Engineer: The target is a DUF2218 domain-containing protein from Actinomycetes: MPTTTLVTSVQLSKAEALEILSDALSASWVSDDPGEVTLALHDGVMLSIEVPKFGEDLPLTLDCHHRDPKVLEQVVNQVVSTLTGTLGWTIHIPL

The starting binder is a nanobody: QVQLQESGGGLVQPGGSLRLSCAASGFDFSLFSSGWVRQAPGEGREWVSAITGVTGKTYYADSVKGRFTIARDNVKNTLYLLMDSLKSDDTAVYYCARVFQRGLTPDFEVLYWGQGTQVTVSS

Predicted starting complex, target first:
Amino acid sequence: MPTTTLVTSVQLSKAEALEILSDALSASWVSDDPGEVTLALHDGVMLSIEVPKFGEDLPLTLDCHHRDPKVLEQVVNQVVSTLTGTLGWTIHIPL
Amino acid sequence: QVQLQESGGGLVQPGGSLRLSCAASGFDFSLFSSGWVRQAPGEGREWVSAITGVTGKTYYADSVKGRFTIARDNVKNTLYLLMDSLKSDDTAVYYCARVFQRGLTPDFEVLYWGQGTQVTVSS
Repeated sequence: MPTTTLVTSVQLSKAEALEILSDALSASWVSDDPGEVTLALHDGVMLSIEVPKFGEDLPLTLDCHHRDPKVLEQVVNQVVSTLTGTLGWTIHIPL
Repeated sequence: QVQLQESGGGLVQPGGSLRLSCAASGFDFSLFSSGWVRQAPGEGREWVSAITGVTGKTYYADSVKGRFTIARDNVKNTLYLLMDSLKSDDTAVYYCARVFQRGLTPDFEVLYWGQGTQVTVSS
């Protein structure tokens, strides 16, 4: 499944990030599993927050996925625009 | 350490107006949802109004809609409740709250609240 990873400039708890991102992206929560909450973006794109396994002061990473890579690219561009423009975050997409 | 300090309560006649203020530390109103909860004598706590952090979307209980306005000043990190057309049923202790909105639902869970400010509507 096509996936785009966004490395952010921020260090937030998973709960804080879910709250801020749900608000900023107008996205609903998609799971009641405490460790596996994802955000439903538009056009069926899903965004998950990756918590560093070691847990030591690493920035939050976001994984966006959709089965159609064109849809994924369009929505990811909108996500990056919102995070950088509205929240002032710096976003890096690894190759 | 979240701290919330309310002020601006008092005694007012029916039909009157009040503005409640809430100074916060330990979190930013510009990022996190907040709101007002009240408790009348002998009653449970009742949700009054909320405002989301990033987008600033506002929500009101049906009992106050059209009469109360939630607002904030993000530079001062201060939340307000502007209350107009006050009724005796509005008599309560009003609490400023850091609230949590699960997804985009109109349901808000109170995470932290202050000590409250008394509003009394009486002739």

How does it sit?

Analyst: The structures and binding effects here are all computed rather than measured. Numbering is sequential along each chain, not by an antibody scheme.

The binder's loops gather around a helical stretch of the target. In CDR1, L31 touches target I20, F32 lies against target E16, E19 and I20, and the S33 backbone hydrogen-bonds to E19. In CDR2, G53, V54 and T55 make backbone hydrogen bonds to target D23. In CDR3, R98 forms a salt bridge with target E19, F100 and R102 rest against target W29, the G103 backbone bonds to target S22, and L104 covers target loop residues S26 and A27.

Engineer: Is L104P with T105G favourable for binding?

Analyst: It is predicted to be unfavourable. Proline keeps leucine's contacts with target S26 and A27, and binder position 105 has no lasting contact either way, so the contacts don't explain the loss. The start remains the baseline.

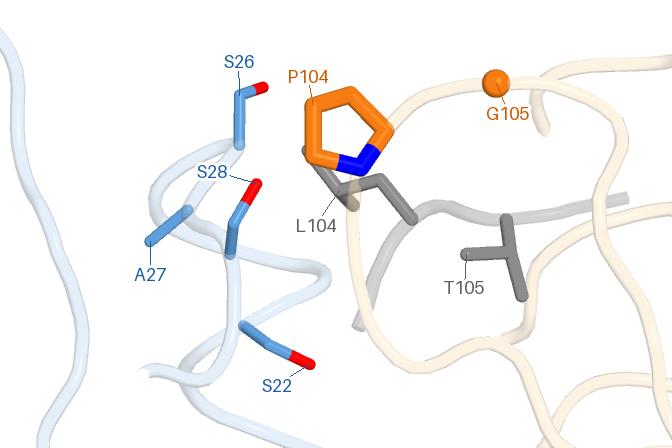
L104P and T105G beside target S22, S26, A27 and S28, with old side chains gray, new ones orange and target residues blue. Dashes in these pictures mark polar contacts in a single prediction; the description keeps to bonds found in a majority of the models.

Engineer: Would binding get stronger with F32H, S33E, R102A and G103N?

Analyst: No, it is expected to weaken greatly, and the mutant has no reliable placement. S33E puts an acid near target E19, while R102A removes most of a side chain touching target W29. Either could hurt, but neither is isolated.

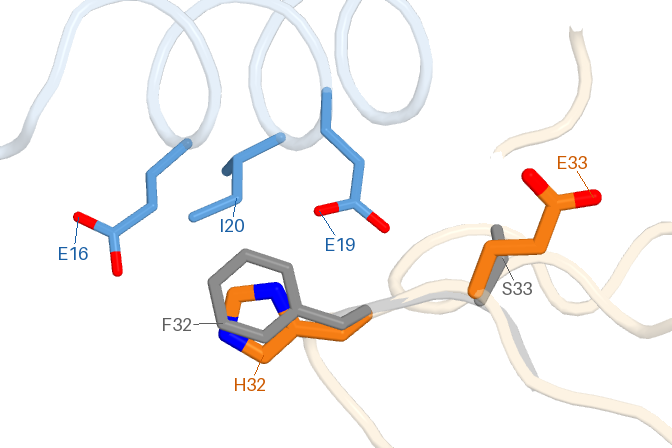
F32H and S33E beside target E16, E19 and I20.

Engineer: How would you characterise F32Y, F100Y, G103E and L104I?

Analyst: Severely impaired binding is predicted, with no dependable pose. The tyrosines and isoleucine are fairly conservative swaps. Glutamate may fit poorly where glycine brings the binder's backbone up to target S22, though that is inference.

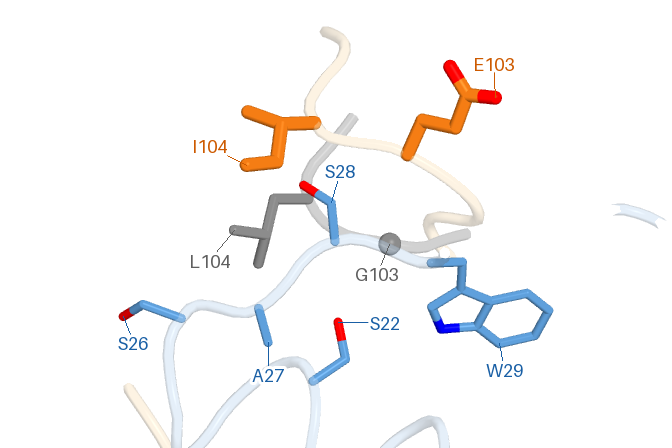
L104I and G103E overlaid on the baseline pose, near target S22 and S26 to W29.

Engineer: Do S33G and F100L favour complex formation?

Analyst: Yes, the prediction favours it. G33 keeps the backbone bond to target E19, which needs no side chain, and L100 touches target E19 and W29 as phenylalanine does. Binder V54 also gains contact with target I20. Smaller residues may let the loops settle closer, though neither swap can take sole credit. Both enter the baseline.

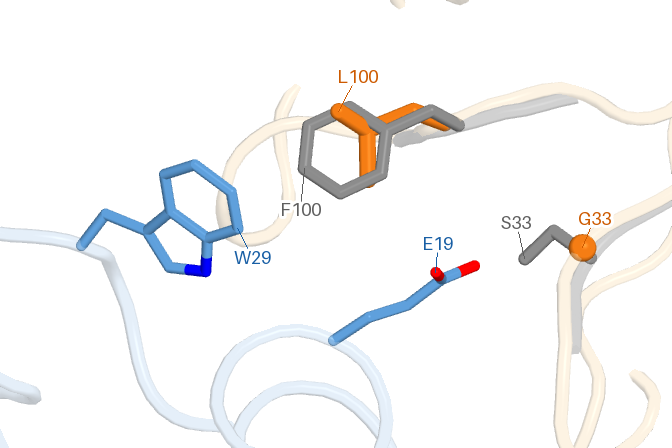
F100L and S33G beside target E19 and W29.

Engineer: Does a mutant with S34T, T52S, Q101R and L104G bind more tightly than this baseline?

Analyst: No, far less tightly by prediction, and its placement is uncertain. In the baseline, S34 has no stable contact, while T52 and Q101 only graze target D23 and W29 respectively. Losing leucine's cover of target S26 and A27 may contribute, as may altered loop shape.

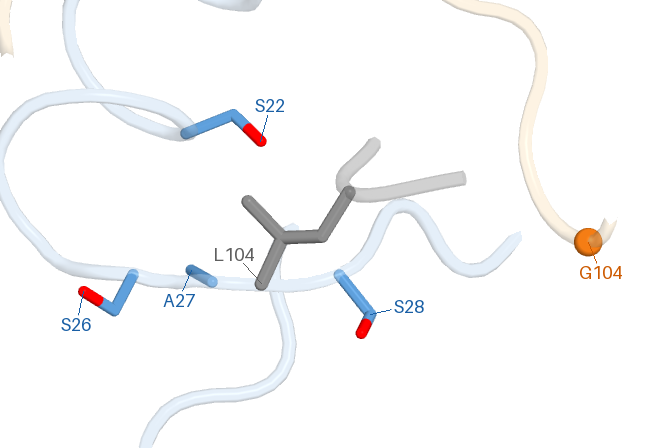
L104G overlaid on the baseline pose, near target S22, S26, A27 and S28.

Engineer: Are T52S, T55S, L100R and L104P favourable together?

Analyst: They are computed to be strongly unfavourable. S52 gains a hydrogen bond to target D23, and S55 keeps threonine's bonds there but loses its packing. R100 retains target E19 but loses W29, P104 shifts to target S28, and binder L31 leaves target I20. The extra bond apparently cannot make up for the lost packing.

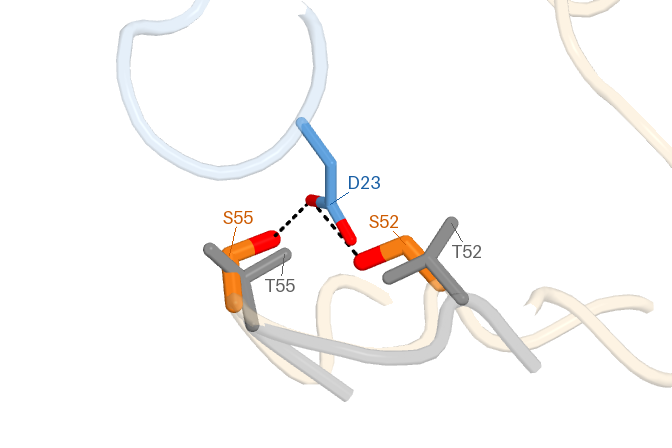
T55S and T52S beside target D23.

Engineer: If the binder carried L104P and V110I, would binding strengthen?

Analyst: No, it is predicted to weaken. Proline trades leucine's contacts with target S26 and A27 for S28, perhaps a poorer fit against that loop. Binder position 110 makes no persistent contact with either side chain.

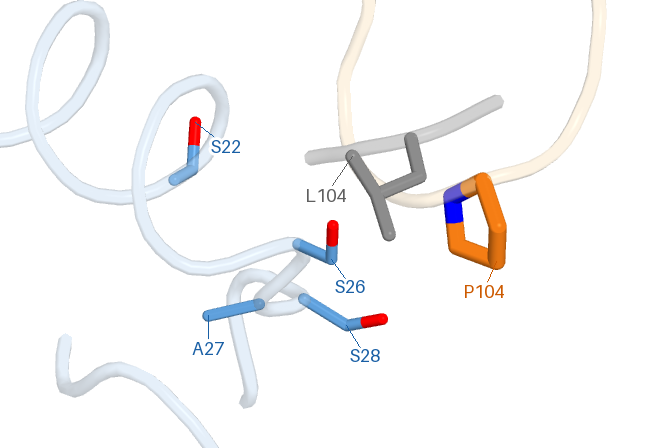
L104P beside target S22, S26, A27 and S28.

Engineer: What is the outcome of T52A, V54R, R102L and G103L?

Analyst: Modelled binding is greatly impaired, with no trustworthy pose. Baseline V54 nestles among target I20, D23, A24 and L87, a mostly nonpolar patch that probably suits a long, charged arginine poorly. The CDR3 swaps could also disturb contacts with target W29 and S22.

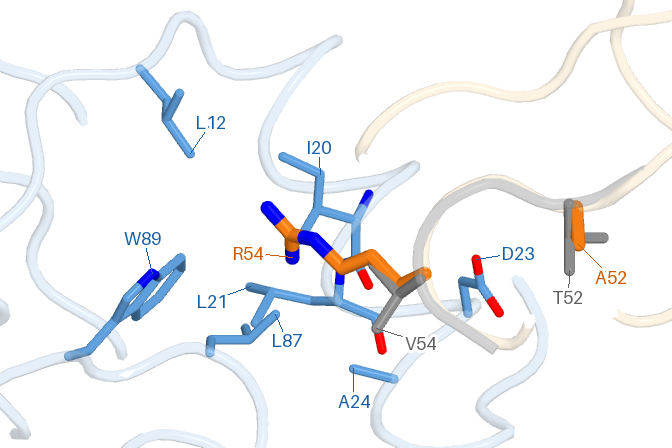
V54R and T52A overlaid on the baseline pose, with target residues including I20, D23, A24 and L87.

Engineer: Is complex formation favoured by G33E, T55Y, R102Y and G103S?

Analyst: It is heavily disfavoured in the prediction, and the new contacts are unclear. Glutamate again lands near acidic target E19, and tyrosine is unlikely to reproduce threonine's short reach to target D23.

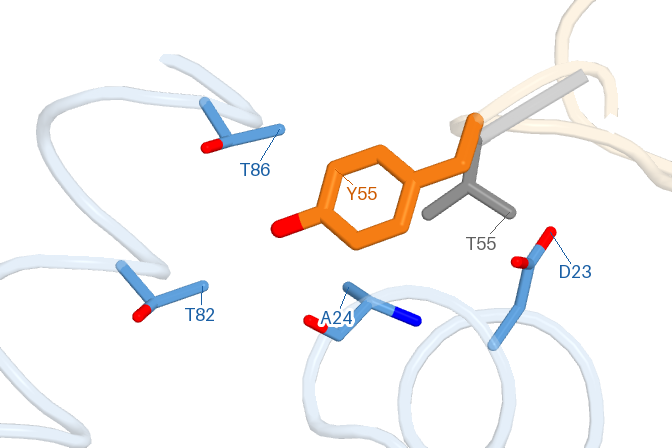
T55Y overlaid on the baseline pose, near target D23, A24, T82 and T86.

Engineer: Does the G53Y and G103T mutant bind more tightly?

Analyst: No, much less tightly, according to a prediction that yields no clear pose. The baseline glycines make backbone bonds to target D23 and S22 respectively. Side chains could crowd those approaches or restrict the turns that glycine allows.

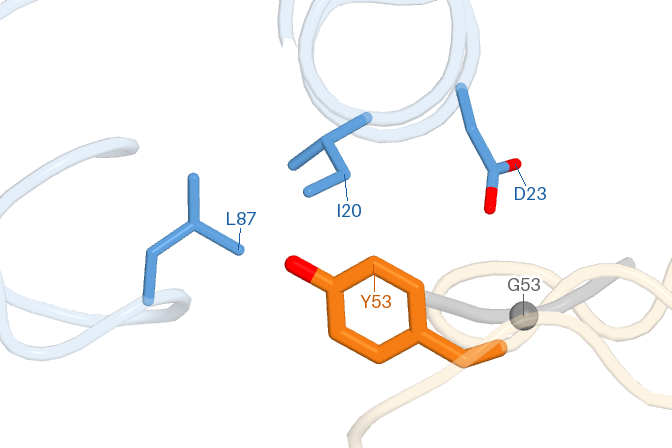
G53Y beside target I20, D23 and L87.

Engineer: Are F32N, G53N, T55K and R102V favourable or unfavourable?

Analyst: Very unfavourable for predicted binding, with the placement unresolved. The binder gives up the ring lying along the target helix and the threonine hydroxyl that bonds to target D23. Both are plausible costs.

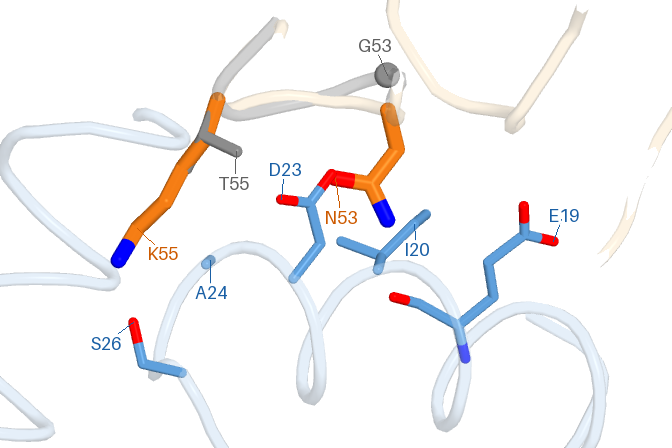
T55K and G53N overlaid on the baseline pose, near target E19, I20, D23, A24 and S26.

Engineer: Would G33Y with T55K strengthen binding?

Analyst: No, it is expected to weaken sharply, and no convincing pose emerges. Lysine near target D23 looks attractive by charge, but the baseline holds that aspartate through closely arranged hydrogen bonds that a long side chain may upset. Tyrosine could equally crowd target E19.

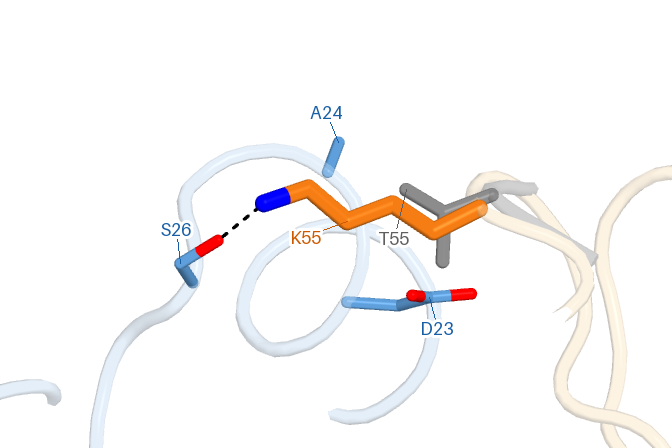
T55K beside target D23, A24 and S26.

Engineer: How does binding fare with R102F and G103I?

Analyst: It is badly impaired in the model. Neither new residue holds on to the target, so their contacts with its W29 and S22 go. Binder L104 also loses target S26 and A27, and V54 loses target I20, suggesting that the disturbance spreads beyond CDR3.

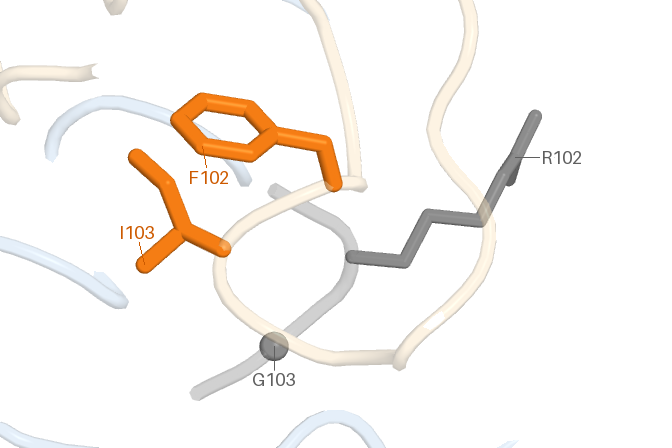
R102F and G103I with the old binder overlaid on the new pose, and no target residue near enough to draw.

Engineer: Do F32D, R98N, L100V and R102Q favour the complex?

Analyst: They are predicted to disfavour it strongly, leaving its arrangement uncertain. R98N removes the salt bridge to target E19, while F32D puts an acid beside target E16 and E19. Charge repulsion is a reasonable suspect, alongside lost packing.

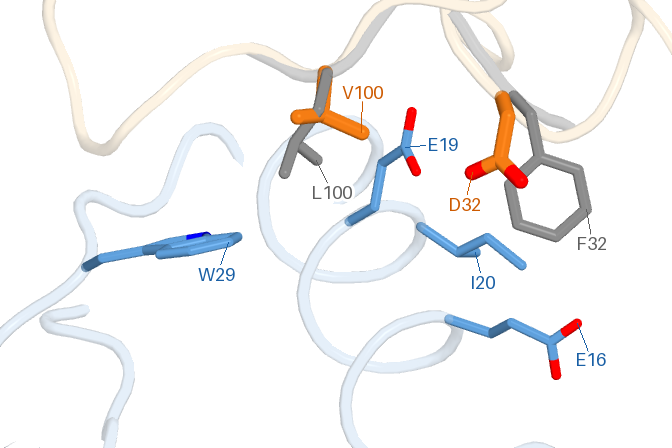
F32D and L100V overlaid on the baseline pose, near target E16, E19, I20 and W29.

Engineer: Does a mutant with F29I, L104P, T105G and V110I bind more tightly than the baseline?

Analyst: Yes, it is predicted to bind more tightly, and all four swaps join the baseline. P104 keeps target S26 but loses A27, and binder positions 29, 105 and 110 have no sustained contact before or after. The gain is a backbone-to-backbone hydrogen bond between binder R102 and target strand residue W29, perhaps through a reshaped CDR3. L104P loses in the earlier pairings with T105G or V110I, so F29I or the full combination may make the difference.

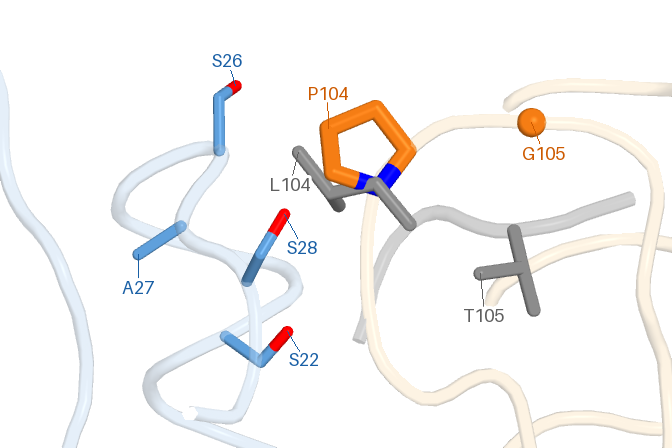
L104P and T105G beside target S22, S26, A27 and S28.

Engineer: Is F32Y with G33L favourable?

Analyst: It is computed to be highly unfavourable, with no reliable pose. Both swaps add bulk where binder F32 and G33 meet the helix around target E19, so crowding is a possible cause.

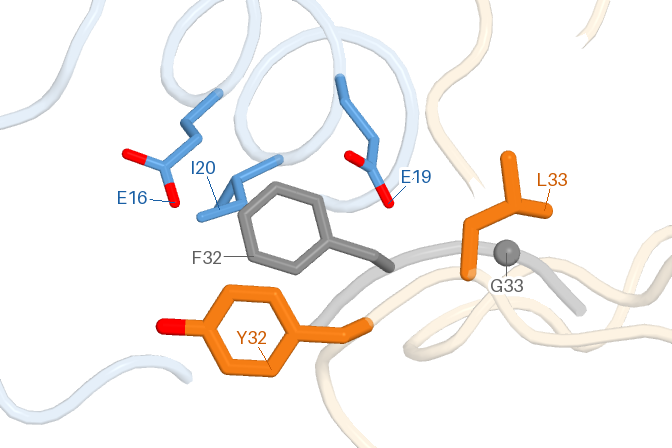
F32Y and G33L beside target E16, E19 and I20.

Engineer: Which design is best overall?

Analyst: The one carrying F29I, S33G, F100L, L104P, T105G and V110I. Its predicted binding is far better than the start's, and its interface is confidently modelled: QVQLQESGGGLVQPGGSLRLSCAASGFDISLFGSGWVRQAPGEGREWVSAITGVTGKTYYADSVKGRFTIARDNVKNTLYLLMDSLKSDDTAVYYCARVLQRGPGPDFEILYWGQGTQVTVSS

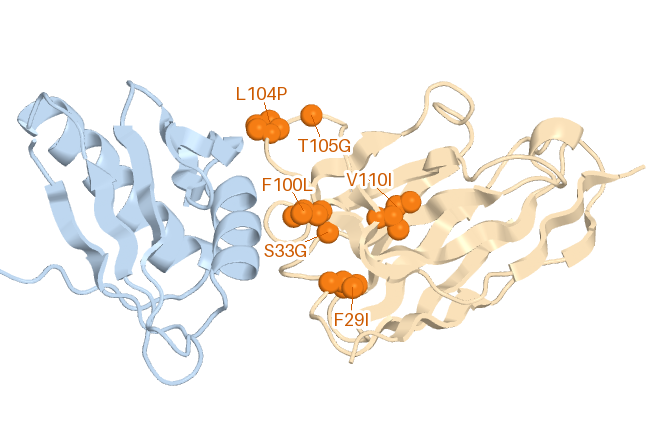
The whole final complex, with the target pale blue, the binder pale orange and side chains that differ from the start as orange spheres.

Engineer: What does this target want from a binder?

Analyst: The predictions favour a close fit around its acidic E19 and D23. On the binder, that means positive R98 and tiny G33 for the former, and G53, V54 and the hydroxyl of T55 for the latter. Nonpolar L31, F32 and V54 cover target I20, while L100 and R102 meet target W29, with R102 adding a backbone bond. Binder P104 suits the target loop only in the company of its accompanying swaps.

The predictions argue against bulk or acid at binder position 33, more polar replacements for F32, long side chains at 53 to 55, and replacing R102 or G103. Those warnings all come from combined swaps, so the cost of each alone remains uncertain.